Designing a nanobody against catechol-2,3-dioxygenase

This site on catechol-2,3-dioxygenase poses a problem of mixed chemistry. Two helical stretches place alanines and other nonpolar residues beside aspartates and an arginine, so a binder has to cover a greasy surface while accommodating charged groups that are costly to remove from water.

The target sequence was: MAISRLNHAVLYVRDAERSAAFYRDVLGFRVVMAMGGRAVFLQAPDSTNDHDLGLFSIGDAAAASPAGRASVGLYHLAWEVRTLADLATVRDDLTAAGALVGASDHGTTKSLYGQDPDGLEFEIVWLIPADRIDDAILQAKTTIRPLDLDAEIARFGADTLGGIGISVRA

The starting nanobody, a VHH of 117 residues, was: QLQLVESGGGLVQAGGSLRLSCTASGSTKRMGWFRQGPGKEREFVAVIFGSGSYTYYVDSVKGRFTISRDNAKNTLYLQMNSLKSEDTAVYYCAARPRPTSGGFDYWGKGTRVTVSS

Predicted structure:
Amino acid sequence: MAISRLNHAVLYVRDAERSAAFYRDVLGFRVVMAMGGRAVFLQAPDSTNDHDLGLFSIGDAAAASPAGRASVGLYHLAWEVRTLADLATVRDDLTAAGALVGASDHGTTKSLYGQDPDGLEFEIVWLIPADRIDDAILQAKTTIRPLDLDAEIARFGADTLGGIGISVRA
Amino acid sequence: QLQLVESGGGLVQAGGSLRLSCTASGSTKRMGWFRQGPGKEREFVAVIFGSGSYTYYVDSVKGRFTISRDNAKNTLYLQMNSLKSEDTAVYYCAARPRPTSGGFDYWGKGTRVTVSS
Repeated sequence: MAISRLNHAVLYVRDAERSAAFYRDVLGFRVVMAMGGRAVFLQAPDSTNDHDLGLFSIGDAAAASPAGRASVGLYHLAWEVRTLADLATVRDDLTAAGALVGASDHGTTKSLYGQDPDGLEFEIVWLIPADRIDDAILQAKTTIRPLDLDAEIARFGADTLGGIGISVRA
Repeated sequence: QLQLVESGGGLVQAGGSLRLSCTASGSTKRMGWFRQGPGKEREFVAVIFGSGSYTYYVDSVKGRFTISRDNAKNTLYLQMNSLKSEDTAVYYCAARPRPTSGGFDYWGKGTRVTVSS
């Protein structure tokens, strides 16, 4: 038996319809099924999967996630964008929504970090296409630096399609 | 070009209410309200996304102000209740249209709100 990739995630959230509004309106996910306030199932904008994300309501009294430096658990989920222009759009939308919490340059990946309405962290990432990875980029992979998105757009081009699911030299 | 026209500003006593309106000349991805008080920098007040399901407010107005939109009319509203003297400002409507190259925030000329003690 061979696992090929992550298929979907399911989150417990305080209110599935409130959380769905965030993923739909801010991040551009599509609702594919809603179950009377108990659950919502969503696809990412370009996905052909049955669903990429499930949200299950557990009520407004639910405690915050204990995940952090002192507790084991899910740190964040990561979602890909196709272009640096898309990454810039997500940065602007997350900022406007009060949801942006960080941004990092990992060399071969360019990342934003956000929180959803319950404070659950997620990452939005653009992967450098394999044919654009050089020795300097491979050396940069060993450190994490602040993201300068304008500089990366100038370097790689706003509309350059990323290495979807792949960030290694071809 | 997207045009934004605000209305509904005026003079109101502390504790009172006003409703601001902003009509957009076209479709928008998100709309928001900003304000600039005397001698201050413009500050964020509230934003509404998409179909109007997601909203976000600066802490100082939470529970007092409500942002809403009527997409059929391309109109944004700000219901301001329990007004305080520190809410005195010029209120600006802002919008981002559907993303295209060079897409950028558009702003109205503003409507003045004065809250008297």

All structures and outcomes here were predicted by a model, and none was measured. Numbering runs sequentially along each chain, without an antibody scheme.

At the start, binder F49, Y54 and Y56 lay across the surface around target V26 and A97. Binder K29 and R30 formed salt bridges with target D93, and binder S53 hydrogen-bonded to target R24. This nanobody was the first running best, and each design added a substitution to the running best of the moment.

The first design carried G52S, at a glycine with no steady target contact. Predicted binding was far weaker, and the nanobody could not be placed with confidence. Lost contacts did not explain this, but the loop may need a backbone shape that glycine adopts more easily.

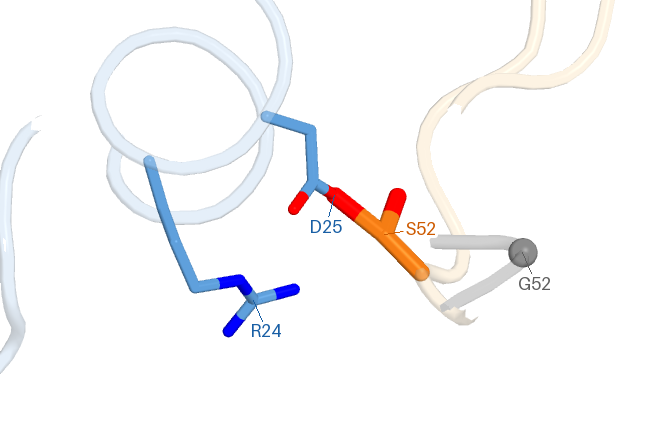
G52S is shown with target R24 and D25, with the old side chain in gray, the new one in orange and target residues in blue. The close-ups each come from a single predicted structure, whose polar contacts are dashed; the text follows the consensus of the predictions, so the two can differ.

S51D changed a serine that only grazed target R24 and D25. Predicted affinity was much lower, with no reliable binding arrangement. An aspartate might have paired with R24, but repulsion from D25 possibly mattered more.

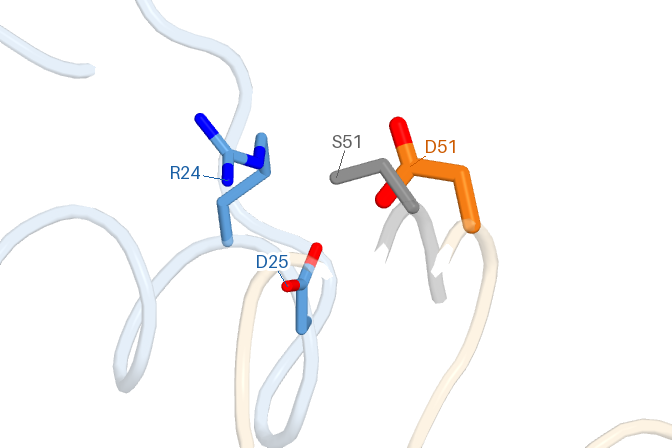
S51D is shown with target R24 and D25.

F49Y added a hydroxyl to the ring lying against target D25, V26, D93, A96 and A97. It was predicted to impair binding severely and gave no dependable complex. The ring probably sat too snugly to accommodate an extra polar group.

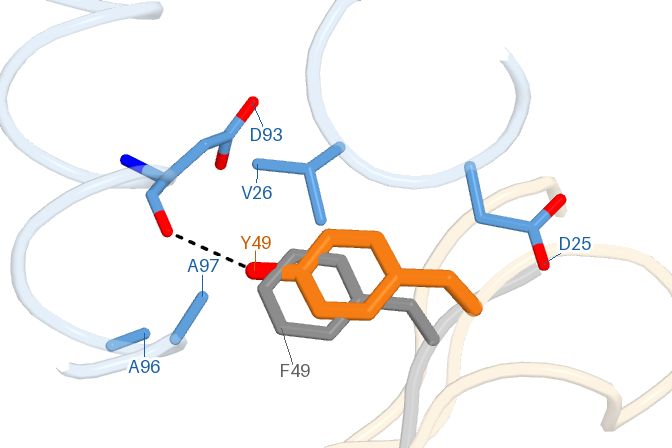
F49Y is shown with target D25, V26, D93, A96 and A97.

V47W enlarged a valine in marginal contact with target A96. Predicted binding was greatly reduced, and the nanobody's placement became uncertain. Tryptophan may have been too bulky to let the surfaces meet.

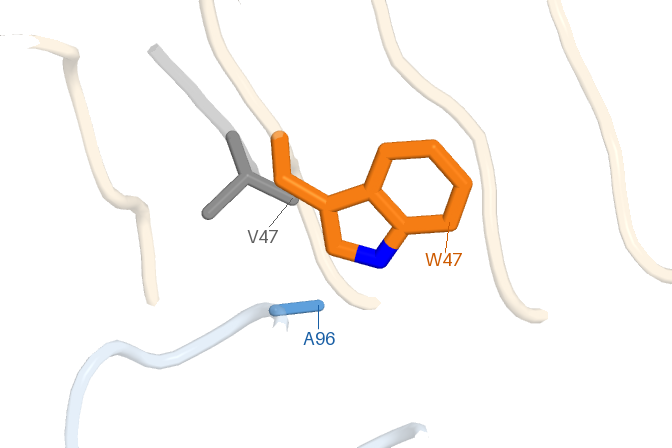
V47W is shown with target A96.

R30K replaced the arginine that paired with target D93 and rested against target A96. Predicted affinity was far lower, with no trustworthy structure to inspect. Positive charge alone was apparently insufficient, perhaps because lysine lacks arginine's broad, flat end.

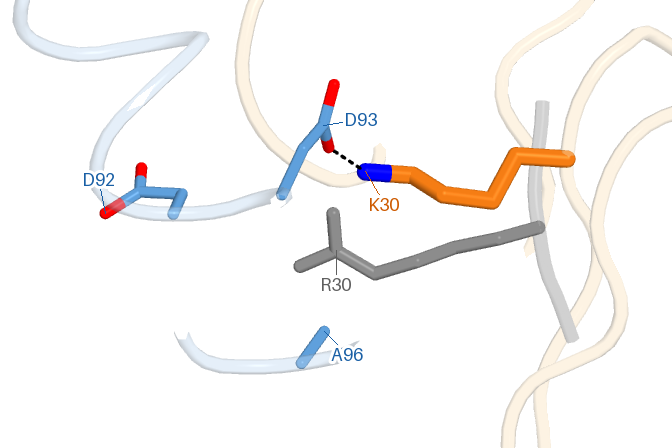
R30K is shown with target D92, D93 and A96.

Y54T replaced a tyrosine that contacted target F22, D25, V26 and A97, with hydrogen bonds from its own backbone to D25 and from the residue to the backbone of A97. Predicted binding was much weaker, and no convincing complex emerged. Threonine was probably too short to span that surface.

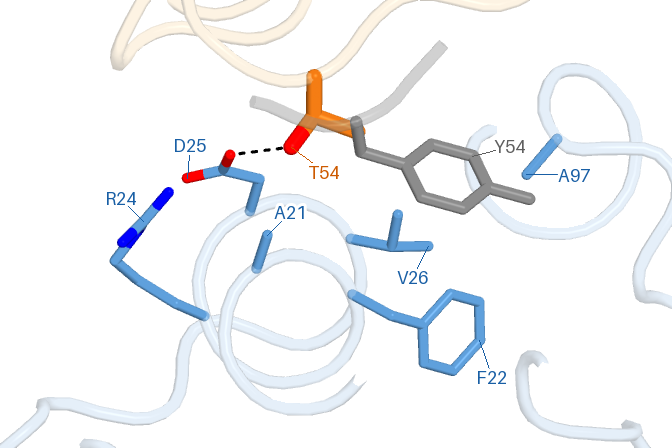
Y54T is shown with target A21, F22, R24, D25, V26 and A97.

R30Y, again made on the starting sequence, exchanged the arginine touching target D93 and A96 for a neutral aromatic residue. Predicted affinity was far higher, and this became the running best. The tyrosine lay against both residues without the salt bridge. Considered alongside lysine, this suggested that a broad, flat side chain mattered more here than charge.

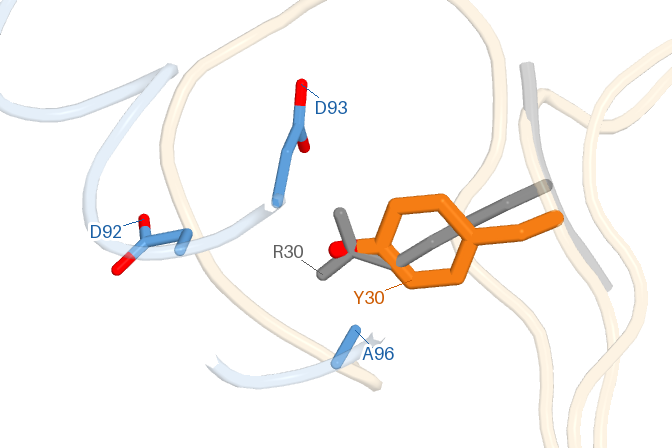
R30Y is shown with target D92, D93 and A96.

With R30Y carried forward, Y54F removed the hydroxyl from a tyrosine that now rested on target A21, F22, V26 and A97 and still hydrogen-bonded to D25 and A97. Predicted binding was reduced. Phenylalanine kept the packing and the backbone bond to D25 but lost the bond to the A97 backbone, implying that the hydroxyl made a contribution of its own.

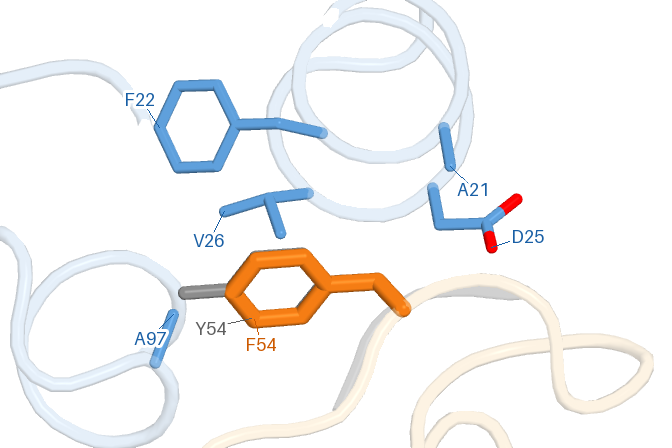
Y54F is shown with target A21, F22, D25, V26 and A97.

F49E put a carboxylate in place of the ring covering target D25, V26, D93, A96 and A97. Predicted affinity was much lower, and the complex could not be modelled confidently. The substitution likely both removed nonpolar packing and brought negative charge near the aspartates.

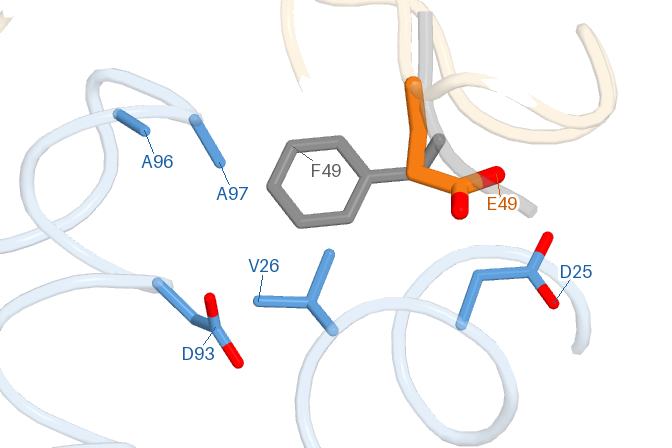
F49E is shown with target D25, V26, D93, A96 and A97.

G102R altered a glycine whose backbone hydrogen-bonded to target D92. Predicted binding was essentially unchanged, and the substitution was not kept. The arginine formed a salt bridge with D92, and binder Y30 gained a hydrogen bond to target D93. However, the new charge also sat near target R91, which may have cancelled the benefit.

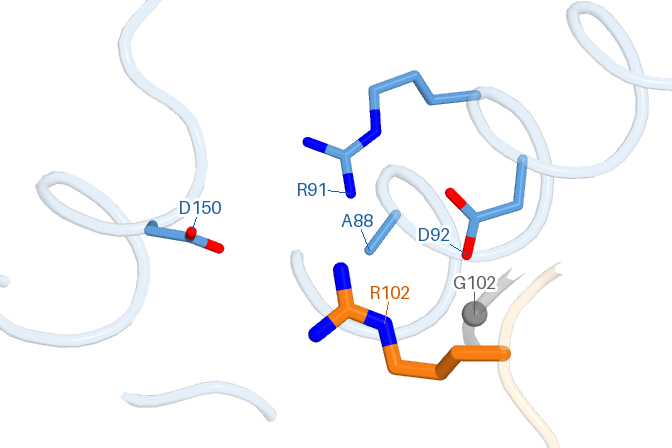
G102R is shown with target A88, R91, D92 and D150.

Next door, G103R replaced a glycine that just brushed target D92. This was predicted to impair binding. The arginine hardly engaged D92 either, and the backbone hydrogen bond from binder G102 to D92 disappeared, possibly because the loop shifted.

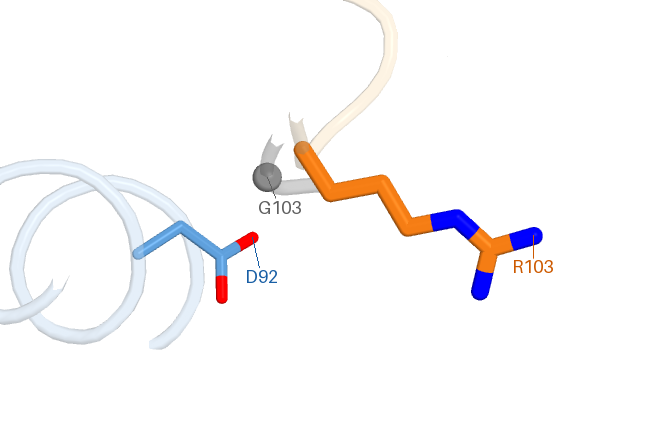
G103R is shown with target D92.

K29R exchanged the lysine paired with target D93 for another basic residue. Predicted affinity stayed about the same, so lysine remained. Arginine preserved the salt bridge, while binder S101 gained a hydrogen bond to D93 and binder G102 lost its bond to target D92. Either cation seemed to serve.

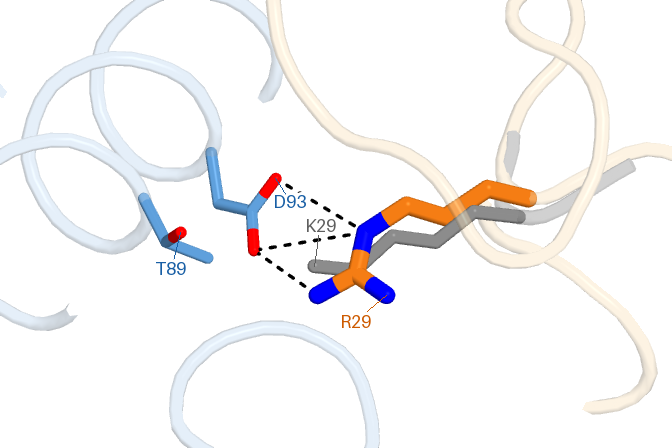
K29R is shown with target T89 and D93.

P99Y replaced a proline that had no persistent contact with the target. Predicted binding was improved, and the design carrying both R30Y and P99Y became the running best. The tyrosine made no steady contact either, so direct interactions did not explain the gain. Replacing proline may have let the loop settle differently.

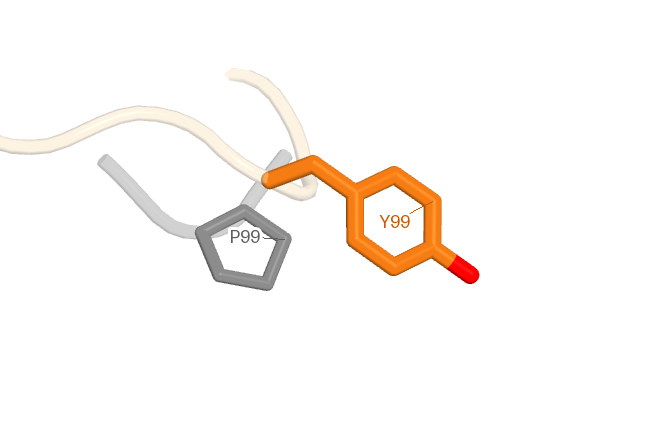
P99Y is shown with no target residue close enough to be drawn.

G52S was then tried on this new background, where the glycine still lacked a steady target contact. Predicted binding was weaker. Serine found no partner, although binder Y30 regained packing against target D93 that the running best lacked. A penalty on both backgrounds supported a conformational role for glycine.

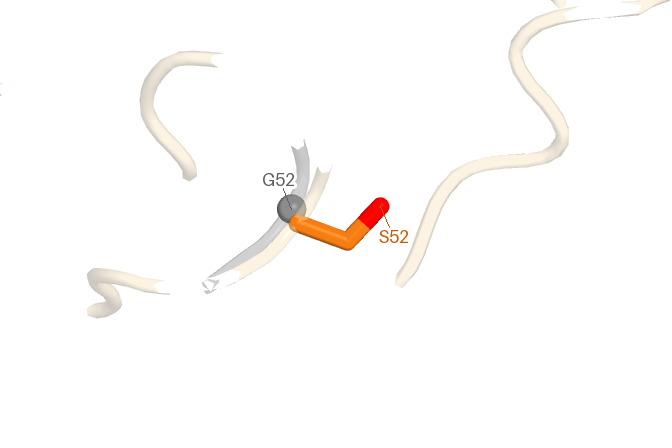
G52S is shown with no target residue near enough to be drawn.

S53G removed a side chain that touched target A21 and hydrogen-bonded to target R24. There was little change in predicted affinity, and serine was retained. Glycine instead made a backbone hydrogen bond to target D25, which may have compensated for the lost contacts.

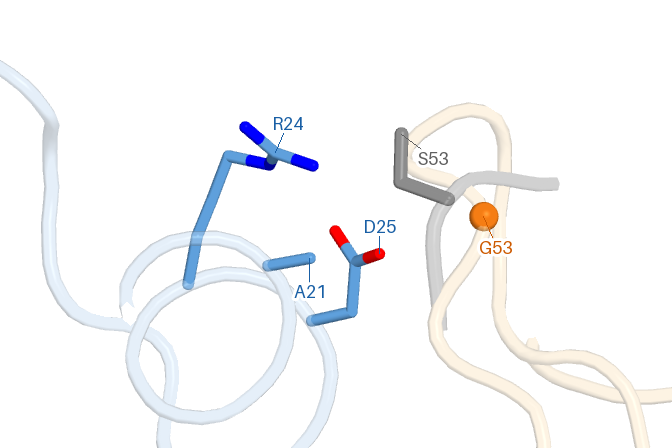
S53G is shown with target A21, R24 and D25.

S51K lengthened a serine that was by now only skimming target R24. Predicted binding was about the same, leaving the running best in place. Lysine made no lasting target contact and probably faced solvent. Its tolerance suggested that the earlier aspartate had suffered from its negative charge more than its size, though the backgrounds differed.

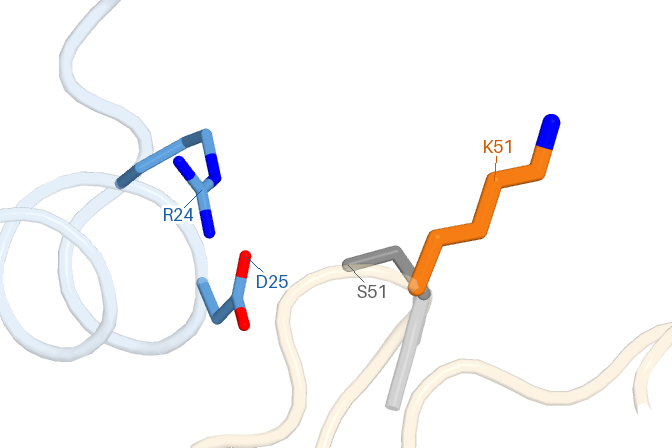
S51K is shown with target R24 and D25.

Y30T put a small, branched residue in place of the ring resting on target A96. Predicted binding was far weaker, with no reliable placement of the nanobody. Threonine presumably lacked the reach and flat surface that tyrosine, and less effectively arginine, had supplied.

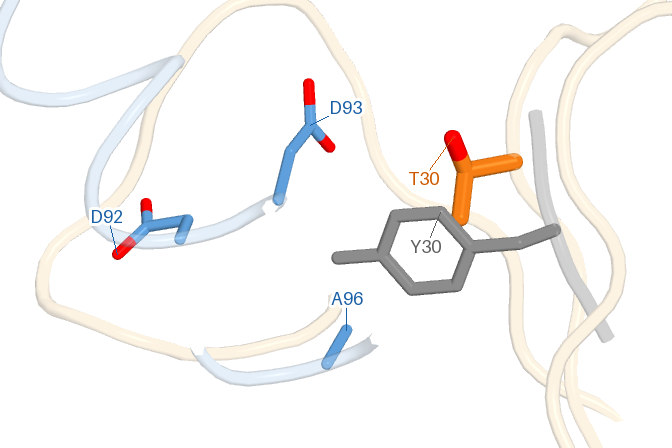
Y30T is shown with target D92, D93 and A96.

The best design overall combined R30Y and P99Y, with a confidently modelled interface and far higher predicted affinity than the start. Its sequence was: QLQLVESGGGLVQAGGSLRLSCTASGSTKYMGWFRQGPGKEREFVAVIFGSGSYTYYVDSVKGRFTISRDNAKNTLYLQMNSLKSEDTAVYYCAARPRYTSGGFDYWGKGTRVTVSS

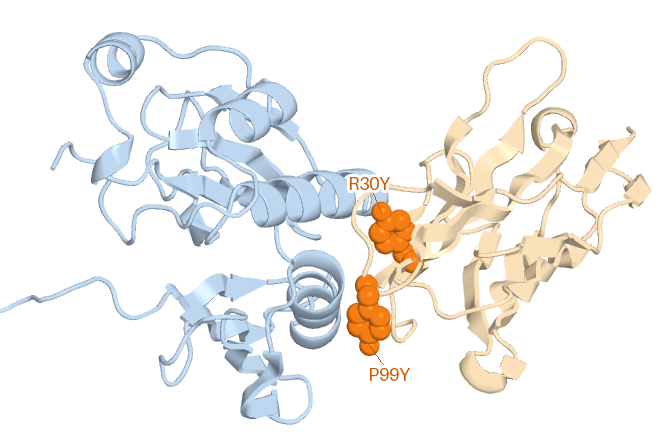
The whole final complex is shown with the target in pale blue, the binder in pale orange and the side chains that differ from the start as orange spheres.

Against this target, the predictions favored aromatic cover over the nonpolar surface around target V26, A96 and A97. The preferred binder residues were phenylalanine at 49, tyrosine at 30, and tyrosine at 54, whose hydroxyl appeared to secure the ring to the target backbone. In the final complex, binder Y56 also lay against target A97 and G98, and binder F104 against target A96, though neither was varied. Binder K29 and R96 balanced the charge of target D93, and arginine had served about equally well at 29. Away from direct contact, the predictions favored glycine at binder position 52 and tyrosine over proline at 99.

The predictions argued against adding a hydroxyl or an acid at binder position 49, shrinking 30 or 54 to threonine, and placing lysine at 30, tryptophan at 47, aspartate at 51 or arginine at 103. An extra salt bridge to target D92 brought no clear predicted gain. What they favored most was closely fitted aromatic rings on the nonpolar patch, with positive charge beside target D93.